An antibody approaching this site has to satisfy several kinds of chemistry at once. A helix presents methionine among small polar side chains, while the neighbouring strands and their connecting loop offer tyrosines, charged groups and exposed backbone. Each polar group the antibody buries gives up water and needs a partner in return.

The target is a DNA-binding transcriptional regulator of the ArsR family, from Brevundimonas: MDMAVVMMGFSALSTLSRVEILRLLAKEAPPEGMKSGDIAKKLGVAQNTLSTQLMMLSHARLVQYQRDGRSILYRVDQENLQALSDFLLKECGGEATSKPTRKAA

The starting antibody Fv is: VH: DVQLVESGGGLVQPGGSLRLSCTVSGISVSSNSFTWVRQAPGKGLEYIGYINKKGKTDYADSVKGRFTISKDTSKNTVYLQMNSLRAEDTAVYYCARFDGHILGLDLWGQGTLVTVSS VL: DIQMTQSPSTLSASVGDRVTITCQSSQNIDGEYRVSWYQQKPGKAPKLLIYWAIFLQSGVPSRFSGSGSGTEFTLTISSLQPDDFATYYCAGDFEDSPLTFGQGTKLEIK

Predicted starting complex, target first:
């Protein structure tokens, strides 16, 4: 994993509102993802504020979107999130924390 | 090393049909989304439609019902089937890869010319 | 559907000039950053320059920059080089609207 991508990922995660978006998507998003308007409603934030956070998360490769018809659906980028976690644990933390006990929603 | 190559363009009469191919190398069509974009001679870019990773499609209103996008993962190829062609469908047709982390088409083929003329 | 309107349609400039191309969306909705910019030279496919309104695509020179939000988006070239004379397109990818390109801006040598 490129160091620049790693640093963007951790920088994006340093903001509470972006962490809350990721947690919402992980816990409540259907497999296809969730519309930005629905994310804004569930978090109680203005859509313009959310749009900025989704842009930063997408640039950091922590979320991705796809179209389904005319809808734009956001979801956690599980592959890149896993890669970032693996980098942290293996390159910075050693072998002691090799398997998180989290289950997918 | 990633390459998209369109083929199948040519001259066709109004009302005719033509199938374009976008042969992909370096990435898998099963793992990526693709968009068709056309450009009439001397004109701007026009969105045609897309196919996502799961094979779901959508189309611009100007071509809906006449054009169909499909893919063949064994040949690593995306297709654009064009039916009931009209003179205004004359254009260079591009296929492009859509990256879901960005708002953009980051990989493009060279294009193939379709001419619809009597 | 949302339309993207570029201005100017044609721009004449000299090497070393700072130029600005503007793109306006017909609506101000939650997709205020979902704009990308493309460069196209005659006989070639378009090339992605800017995504999410402000981020440079890999390999794009730093003299290119994007800005804007809401309904107005801007591509700026800080000091034109000979390689920059081309046609430029913006594109919007908004909820409940298909991907839509602006009509293009031709940047010509003065």
């Amino acid at each position: 994993m490129d160091m620049a991508v790693v640093m963007m990922g951790f920088s994006a995660l340093s903001t509470l509102s972006r962490v809350e978006i990721l947690r919402l998507l992980a816990k409540e998003a259907p497999p296809e993802g969730m519309k930005s308007g629905d994310i804004a409603k569930k978090l109680g934030v203005a859509q313009n504020t959310l749009s900025t956070q989704l842009m930063m998360l997408s640039h950091a490769r922590l979320v991705q979107y796809q179209r389904d018809g005319r809808s734009i659906l956001y979801r956690v980028d599980q592959e890149n999130l896993q890669a970032l976690s693996d980098f942290l644990l293996k390159e910075c933390g050693g072998e002691a924390t090799s398997k998180p006990t989290r289950k997918a929603a | 090393d990633v390459q998209l190559v369109e083929s199948g363009g040519g001259l066709v009469q109004p009302g005719g049909s033509l199938r374009l191919s976008c042969t992909v190398s370096g990435i898998s069509v099963s793992s990526n989304s693709f968009t068709w974009v056309r450009q009439a001679p001397g004109k701007g870019l026009e969105y045609i439609g897309y196919i996502n990773k799961k094979g779901k499609t959508d189309y611009a209103d100007s071509v809906k019902g006449r054009f169909t996008i499909s893919k063949d993962t064994s040949k690593n190829t995306v297709y654009l089937q064009m039916n009931s062609l009209r003179a205004e469908d004359t254009a260079v047709y591009y296929c492009a890869r859509f990256d879901g982390h960005i708002l953009g088409l980051d990989l493009w083929g060279q294009g193939t010319l379709v001419t619809v003329s009597s | 559907d949302i339309q993207m309107t570029q201005s100017p349609s044609t721009l004449s400039a000299s090497v070393g000039d700072r130029v600005t191309i503007t793109c306006q969306s017909s609506q101000n909705i939650d997709g205020e950053y979902r704009v990308s910019w493309y460069q196209q030279k005659p006989g070639k496919a378009p090339k992605l320059l800017i995504y999410w309104a402000i981020f440079l695509q890999s390999g794009v020179p730093s003299r290119f920059s994007g800005s804007g939000s809401g309904t107005e988006f801007t591509l700026t070239i800080s000091s034109l080089q000979p390689d920059d004379f081309a046609t430029y397109y913006c594109a919007g990818d908004f909820e409940d609207s298909p991907l839509t390109f602006g009509q293009g801006t031709k940047l010509e040598i003065k």

Every structure and binding verdict here comes from computation, with no experimental data behind it. Numbering runs sequentially along each chain. Antibody residues carry VH or VL, and residues without a prefix belong to the target. Each mutant is built on the working design, the best so far, and compared with it.

Introducing VH H101D + VH L103F + VL Y33L sharply lowers predicted affinity. Beforehand, VH H101 in CDR-H3 lies against R61, Q64 and D77, hydrogen bonding to D77 and, through its backbone, to S58. VH L103 rests on Y65 and VL Y33 on M55. The mutant has no reliable pose, so its contacts cannot be read. An aspartate beside D77 could be repelled, but any of the swaps may contribute.

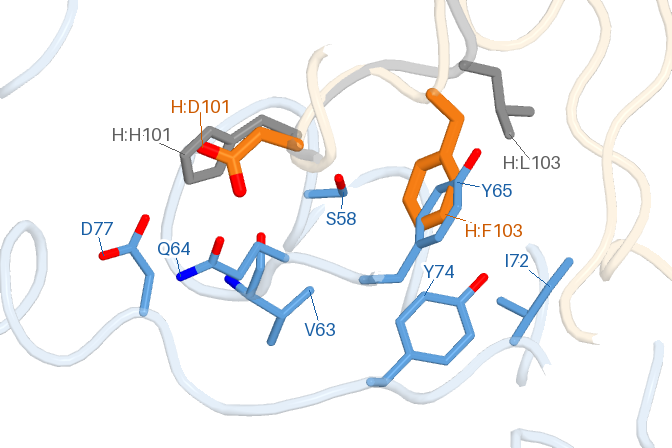
VH H101D + VH L103F laid onto the earlier design's pose near S58, Q64, Y65 and D77, with old side chains gray, new ones orange and target residues blue. The close-ups each come from a single predicted structure, whose polar contacts are dashed; the description keeps to bonds found in a majority of the models.

The VL I54N mutant is weighed against the working design, and its predicted binding is worse. The CDR-L2 isoleucine sits against M55 on the helix, whereas asparagine finds no lasting contact. VL W52 also loses its packing on Y65. A polar amide is probably a poor companion for the greasy methionine side chain.

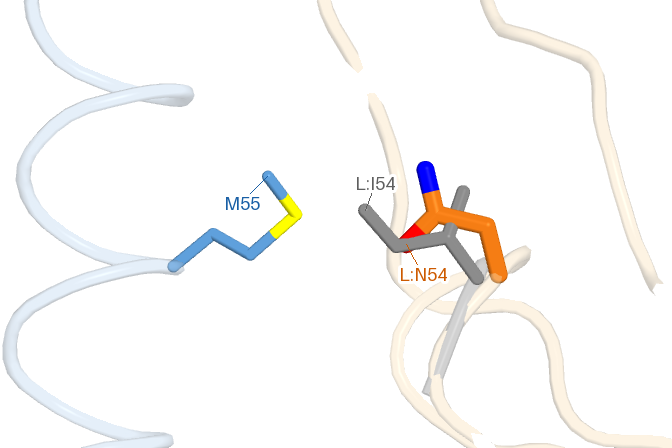
VL I54N beside target M55.

The VH F98L + VL G31N mutant is a stronger binder in the model. The CDR-H3 phenylalanine packs against Y65, which leucine only grazes. In CDR-L1, asparagine brushes S51 where glycine had no regular partner, and VL W52 comes off Y65. These contacts do not explain the gain, and neither swap can claim it alone. Both enter the working design.

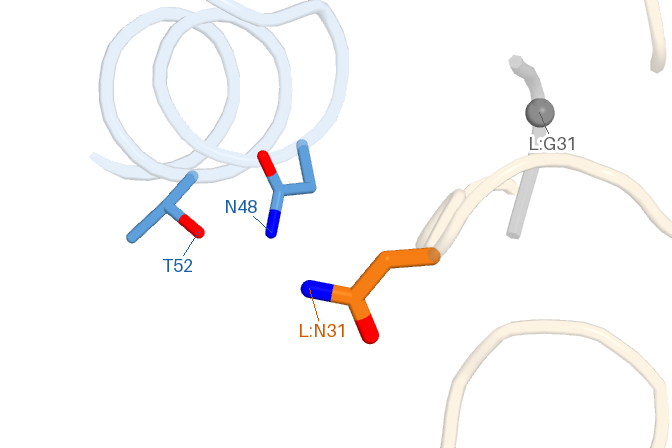
VL G31N near target N48 and T52, with the old binder laid onto the new pose.

Adding VH L98P + VL I54K + VL F94Y lowers predicted affinity. Proline gives up the leucine's faint touch on Y65. Lysine still lies against M55, and the CDR-L3 tyrosine keeps the backbone hydrogen bond to R67. Elsewhere, VL R34 leaves Y65 and I72, and VL D93 loses its hydrogen bond to Y65, though the VH I102 backbone gains one. Rearrangement around Y65 may account for the loss, but no single swap can be blamed.

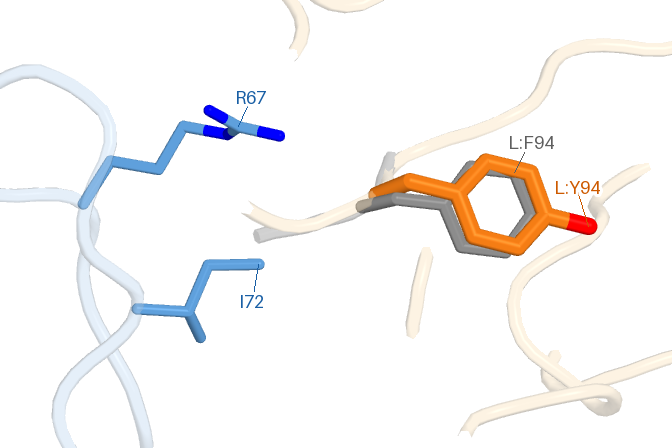
VL F94Y with target R67 and I72.

For VL Y33W + VL D96I, computed binding is much worse. VL Y33, in CDR-L1, covers S51, T52 and M55 and hydrogen bonds to T52. Tryptophan keeps only S51 and M55. In CDR-L3, isoleucine retains a backbone hydrogen bond to R70 but loses the one joining the two backbones, and neighbouring VL E95 loses its salt bridge to K35. Both the helix and loop contacts suffer, so either swap could be costly.

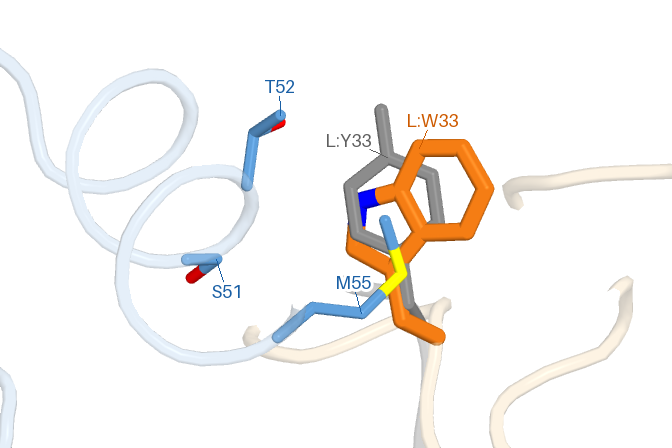
VL Y33W against target S51, T52 and M55.

The VL E95D mutant is predicted to bind about as well as the working design. The shorter acid preserves the salt bridge to K35 and the hydrogen bond to the I72 backbone, while its packing shifts from S71 to I72. VL D96 also pairs with K35. Either length seems able to deliver the negative charge, and the glutamate stays.

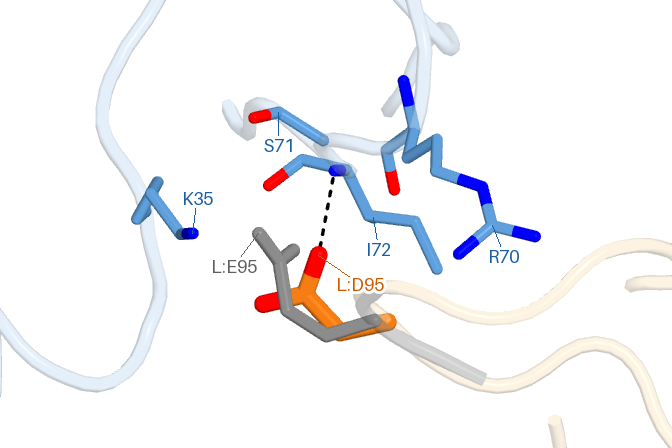
VL E95D among target K35, R70, S71 and I72.

Introducing VH L103G raises predicted affinity. Leucine leans on Y65, and glycine hardly reaches it. Meanwhile VH D99 gains a salt bridge to R61, VL D93 settles against Y65 and R67, and VH K53 is no longer close to the like charge of R75. Some packing on D68 and T52 is lost. Removing the side chain plausibly lets CDR-H3 and its neighbours seat better, and the glycine is carried forward.

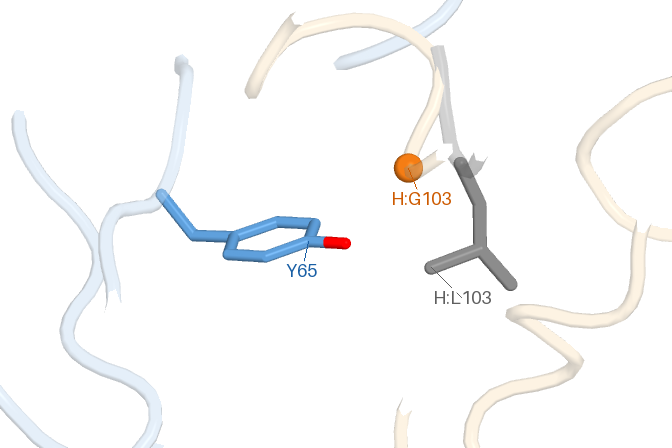
VH L103G next to target Y65.

With VL R34H, modelled binding is judged roughly equivalent. Histidine reproduces what the CDR-L1 arginine does, packing on Y65 and I72 and hydrogen bonding to Y74. Since histidine is mostly neutral, a flat group with a hydrogen-bonding nitrogen may matter more here than a full positive charge. The working design keeps arginine.

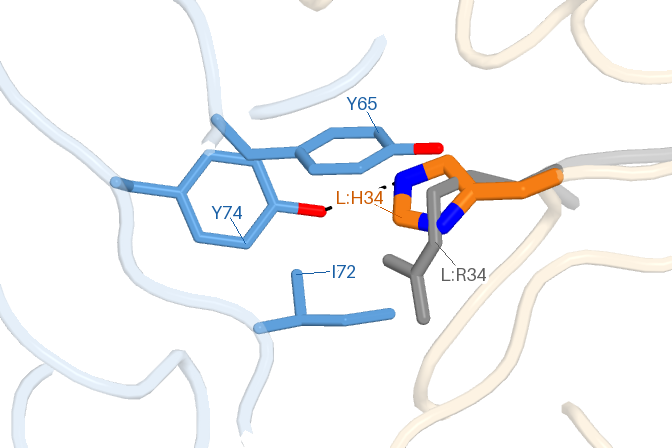
VL R34H with target Y65, I72 and Y74.

The VH G100V + VH H101T + VL R34W mutant is a far weaker binder by prediction. In the working design, VH G100 hydrogen bonds backbone to backbone with Y65, VH H101 bonds to R61 and D77, and VL R34 bonds to Y74. No trustworthy pose emerges for the mutant. Two adjacent beta-branched residues could distort CDR-H3, and tryptophan could crowd the target's tyrosines, but these effects cannot be separated.

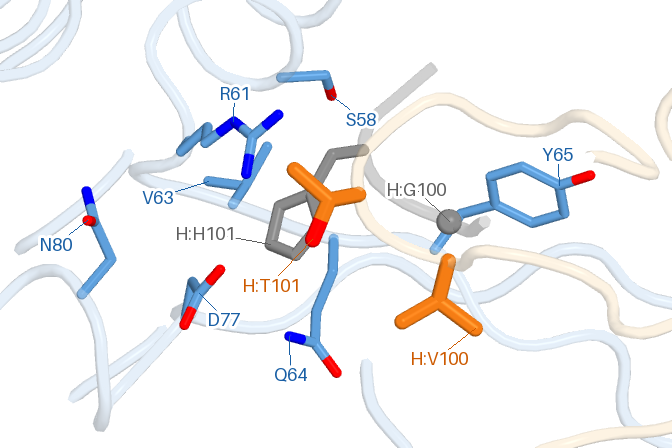
VH G100V + VH H101T near target R61, Q64, Y65 and D77.

Introducing VH G100Y alone cuts predicted affinity steeply. The backbone bond to Y65 survives, and the new ring packs on Q64 and Q66. However, CDR-H2 loses its hold on those same glutamines: VH N52 leaves Q66, and VH K53 loses hydrogen bonds to both. The tyrosine seems to displace better interactions, which suggests that glycine is useful for the room it leaves.

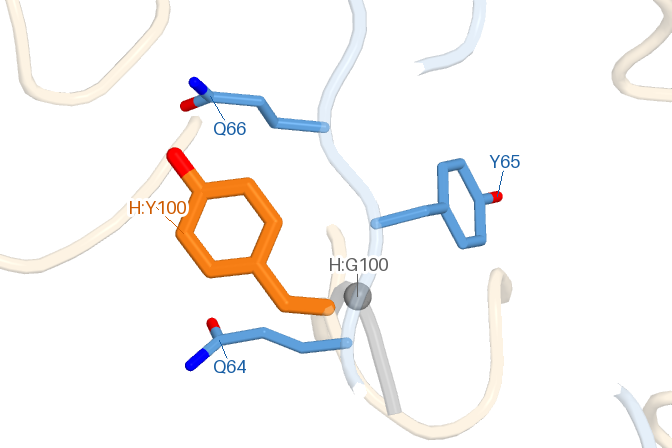
VH G100Y along target Q64, Y65 and Q66.

The VH K54N + VH L98F + VL D30Y mutant is judged better in computed binding. In CDR-H2, a lysine that only skims P31 and E32 becomes an asparagine hydrogen bonded to Q66, a natural pairing of amides. The restored phenylalanine packs on Y65 again. VL Y30 makes a backbone hydrogen bond to S51, which the aspartate scarcely touched. VL W52 also regains Y65, and VL I54 packs on M55. Several sites improve together, so the credit cannot be divided, and all three swaps join the working design.

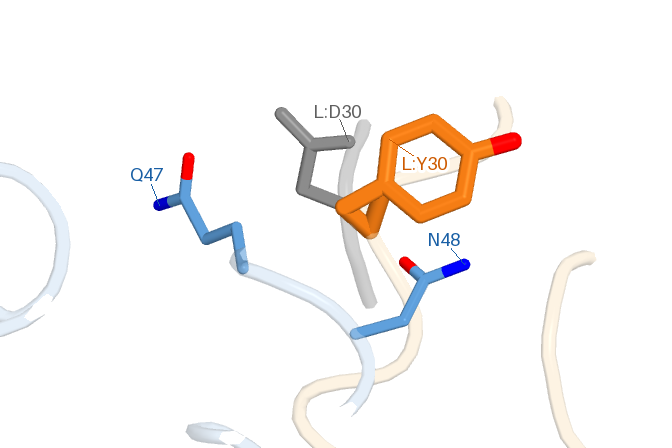
VL D30Y near target Q47 and N48.

The VH G103D + VL Y33F mutant is a weaker binder in the model. Aspartate makes the contact with Y65 that glycine had mostly vacated, and VL D93 stops packing there. Phenylalanine holds S51 and M55 but, lacking the tyrosine hydroxyl, loses T52. VL W52 also leaves Y74. Renewed crowding at Y65 would fit the earlier result with leucine, although the missing hydroxyl could matter as much.

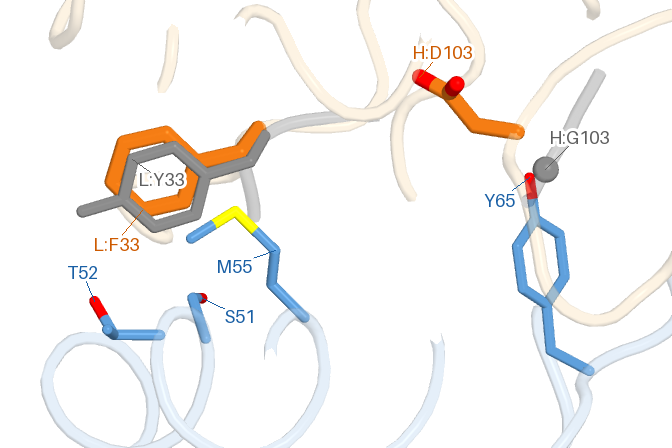
VL Y33F + VH G103D with target S51, T52, M55 and Y65.

Adding VH G100K + VL F55N + VL S97E greatly lowers predicted affinity. Lysine keeps the backbone bond to Y65 and presses on Q64, while VH D99 and VH H101 lose their bonds to R61 and VH N54 loses Q66. In CDR-L2, asparagine gives up most of the phenylalanine's packing on M55 and H59. Glutamate preserves the serine's backbone bond to R67. New VH contacts with R70 do not compensate. A crowded strand and a less covered helix are both plausible causes.

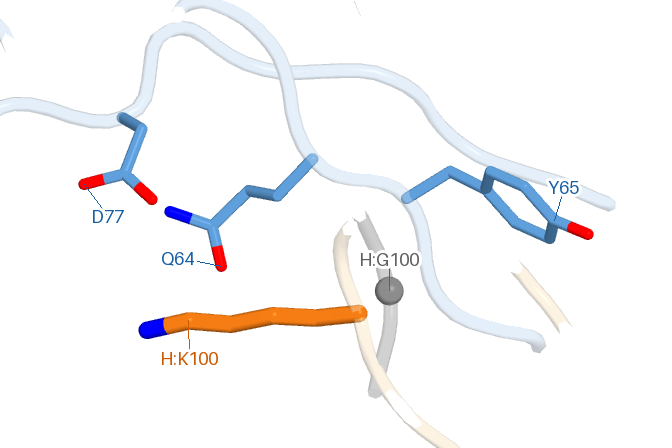
VH G100K near target Q64, Y65 and D77.

For VH D58N, predicted binding comes out worse. The CDR-H2 aspartate lies against G69 in the target's loop, and the similarly sized asparagine makes only a glancing contact. The salt bridges from VL D1 to R70 and from VL E95 to K35 also disappear. Negative charge may help position the antibody against this basic region, even without a salt bridge of its own.

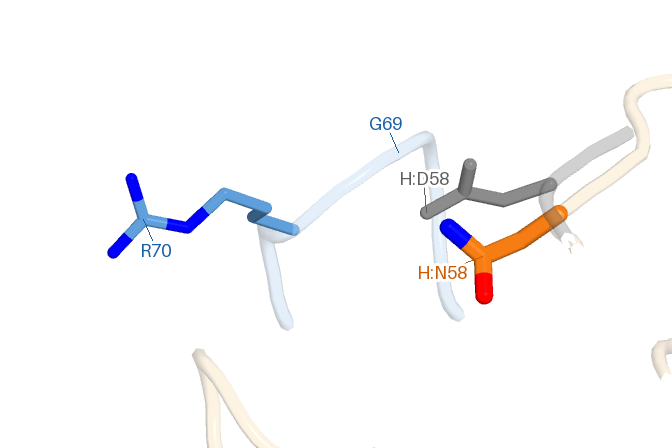
VH D58N beside target G69 and R70.

The VL R34S + VL Y51F + VL S97T mutant is predicted to be a much weaker binder. Serine barely reaches Y65 and abandons the arginine's contacts with I72 and Y74. At framework position VL 51, phenylalanine still packs on H59 but lacks the hydroxyl that bonded to it. Threonine keeps the backbone bond to R67. The first two swaps visibly remove interactions, making them the likelier causes, though none is tested alone.

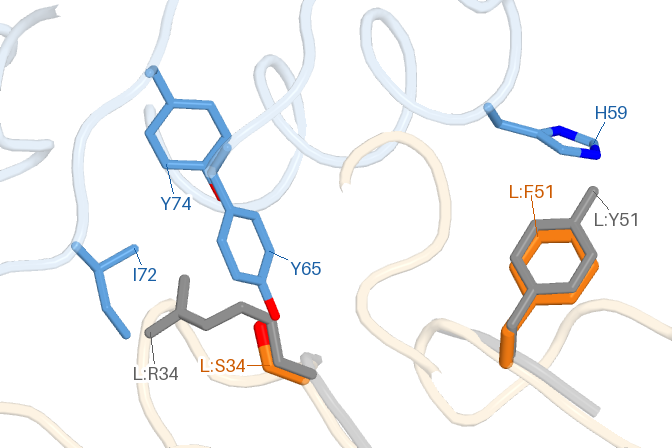
VL R34S + VL Y51F with target H59, Y65, I72 and Y74.

Introducing VH N54W leaves predicted affinity about the same. Tryptophan trades the asparagine's hydrogen bond to Q66 for packing on E32 and Q66, while VH K53 loses its bond to Q64. The added surface may roughly offset the lost polar contacts. Asparagine stays.

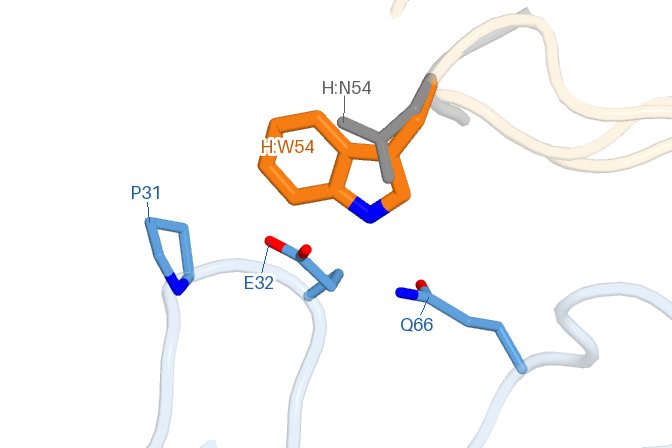
VH N54W near target P31, E32 and Q66.

The best design overall carries VH K54N + VH L103G + VL D30Y + VL G31N, with VH F98 back as it began. It is predicted to bind far better than the starting antibody, with a confidently modelled interface.

Its sequence is: VH: DVQLVESGGGLVQPGGSLRLSCTVSGISVSSNSFTWVRQAPGKGLEYIGYINKNGKTDYADSVKGRFTISKDTSKNTVYLQMNSLRAEDTAVYYCARFDGHIGGLDLWGQGTLVTVSS VL: DIQMTQSPSTLSASVGDRVTITCQSSQNIYNEYRVSWYQQKPGKAPKLLIYWAIFLQSGVPSRFSGSGSGTEFTLTISSLQPDDFATYYCAGDFEDSPLTFGQGTKLEIK

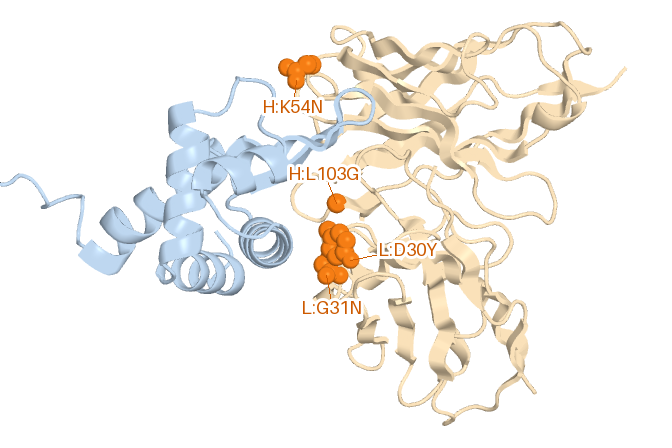
The final complex, with the target pale blue, the binder pale orange and side chains that differ from the start shown as orange spheres.

The predictions favor a binder that fits closely along the target strand from Q64 to R67 without crowding it. That means glycine at VH 100, whose backbone pairs with Y65, and glycine at VH 103. Around them, the best design uses VH F98 against Y65, VH D99 against R61, and VH H101 between R61 and D77, though their individual worth is untested. VL 34 suits arginine or histidine, either of which packs on Y65 and I72 and bonds to Y74. VH 54 accepts asparagine or tryptophan beside Q66.

On the helix, the models favor hydrophobic and aromatic cover for M55 from VL Y33, VL W52, VL I54 and VL F55, with the VL Y51 hydroxyl reaching H59. Around K35, R67 and R70 they favor acids, namely VH D58, VL D93 and either glutamate or aspartate at VL 95, together with the backbone hydrogen bonds of CDR-L3. The changes to avoid, by prediction, are bulk at VH 100, a small polar residue at VL 54 and loss of charge at VH 58. Replacing VH H101 or VL Y33 also looks risky, although that evidence comes only from combined swaps.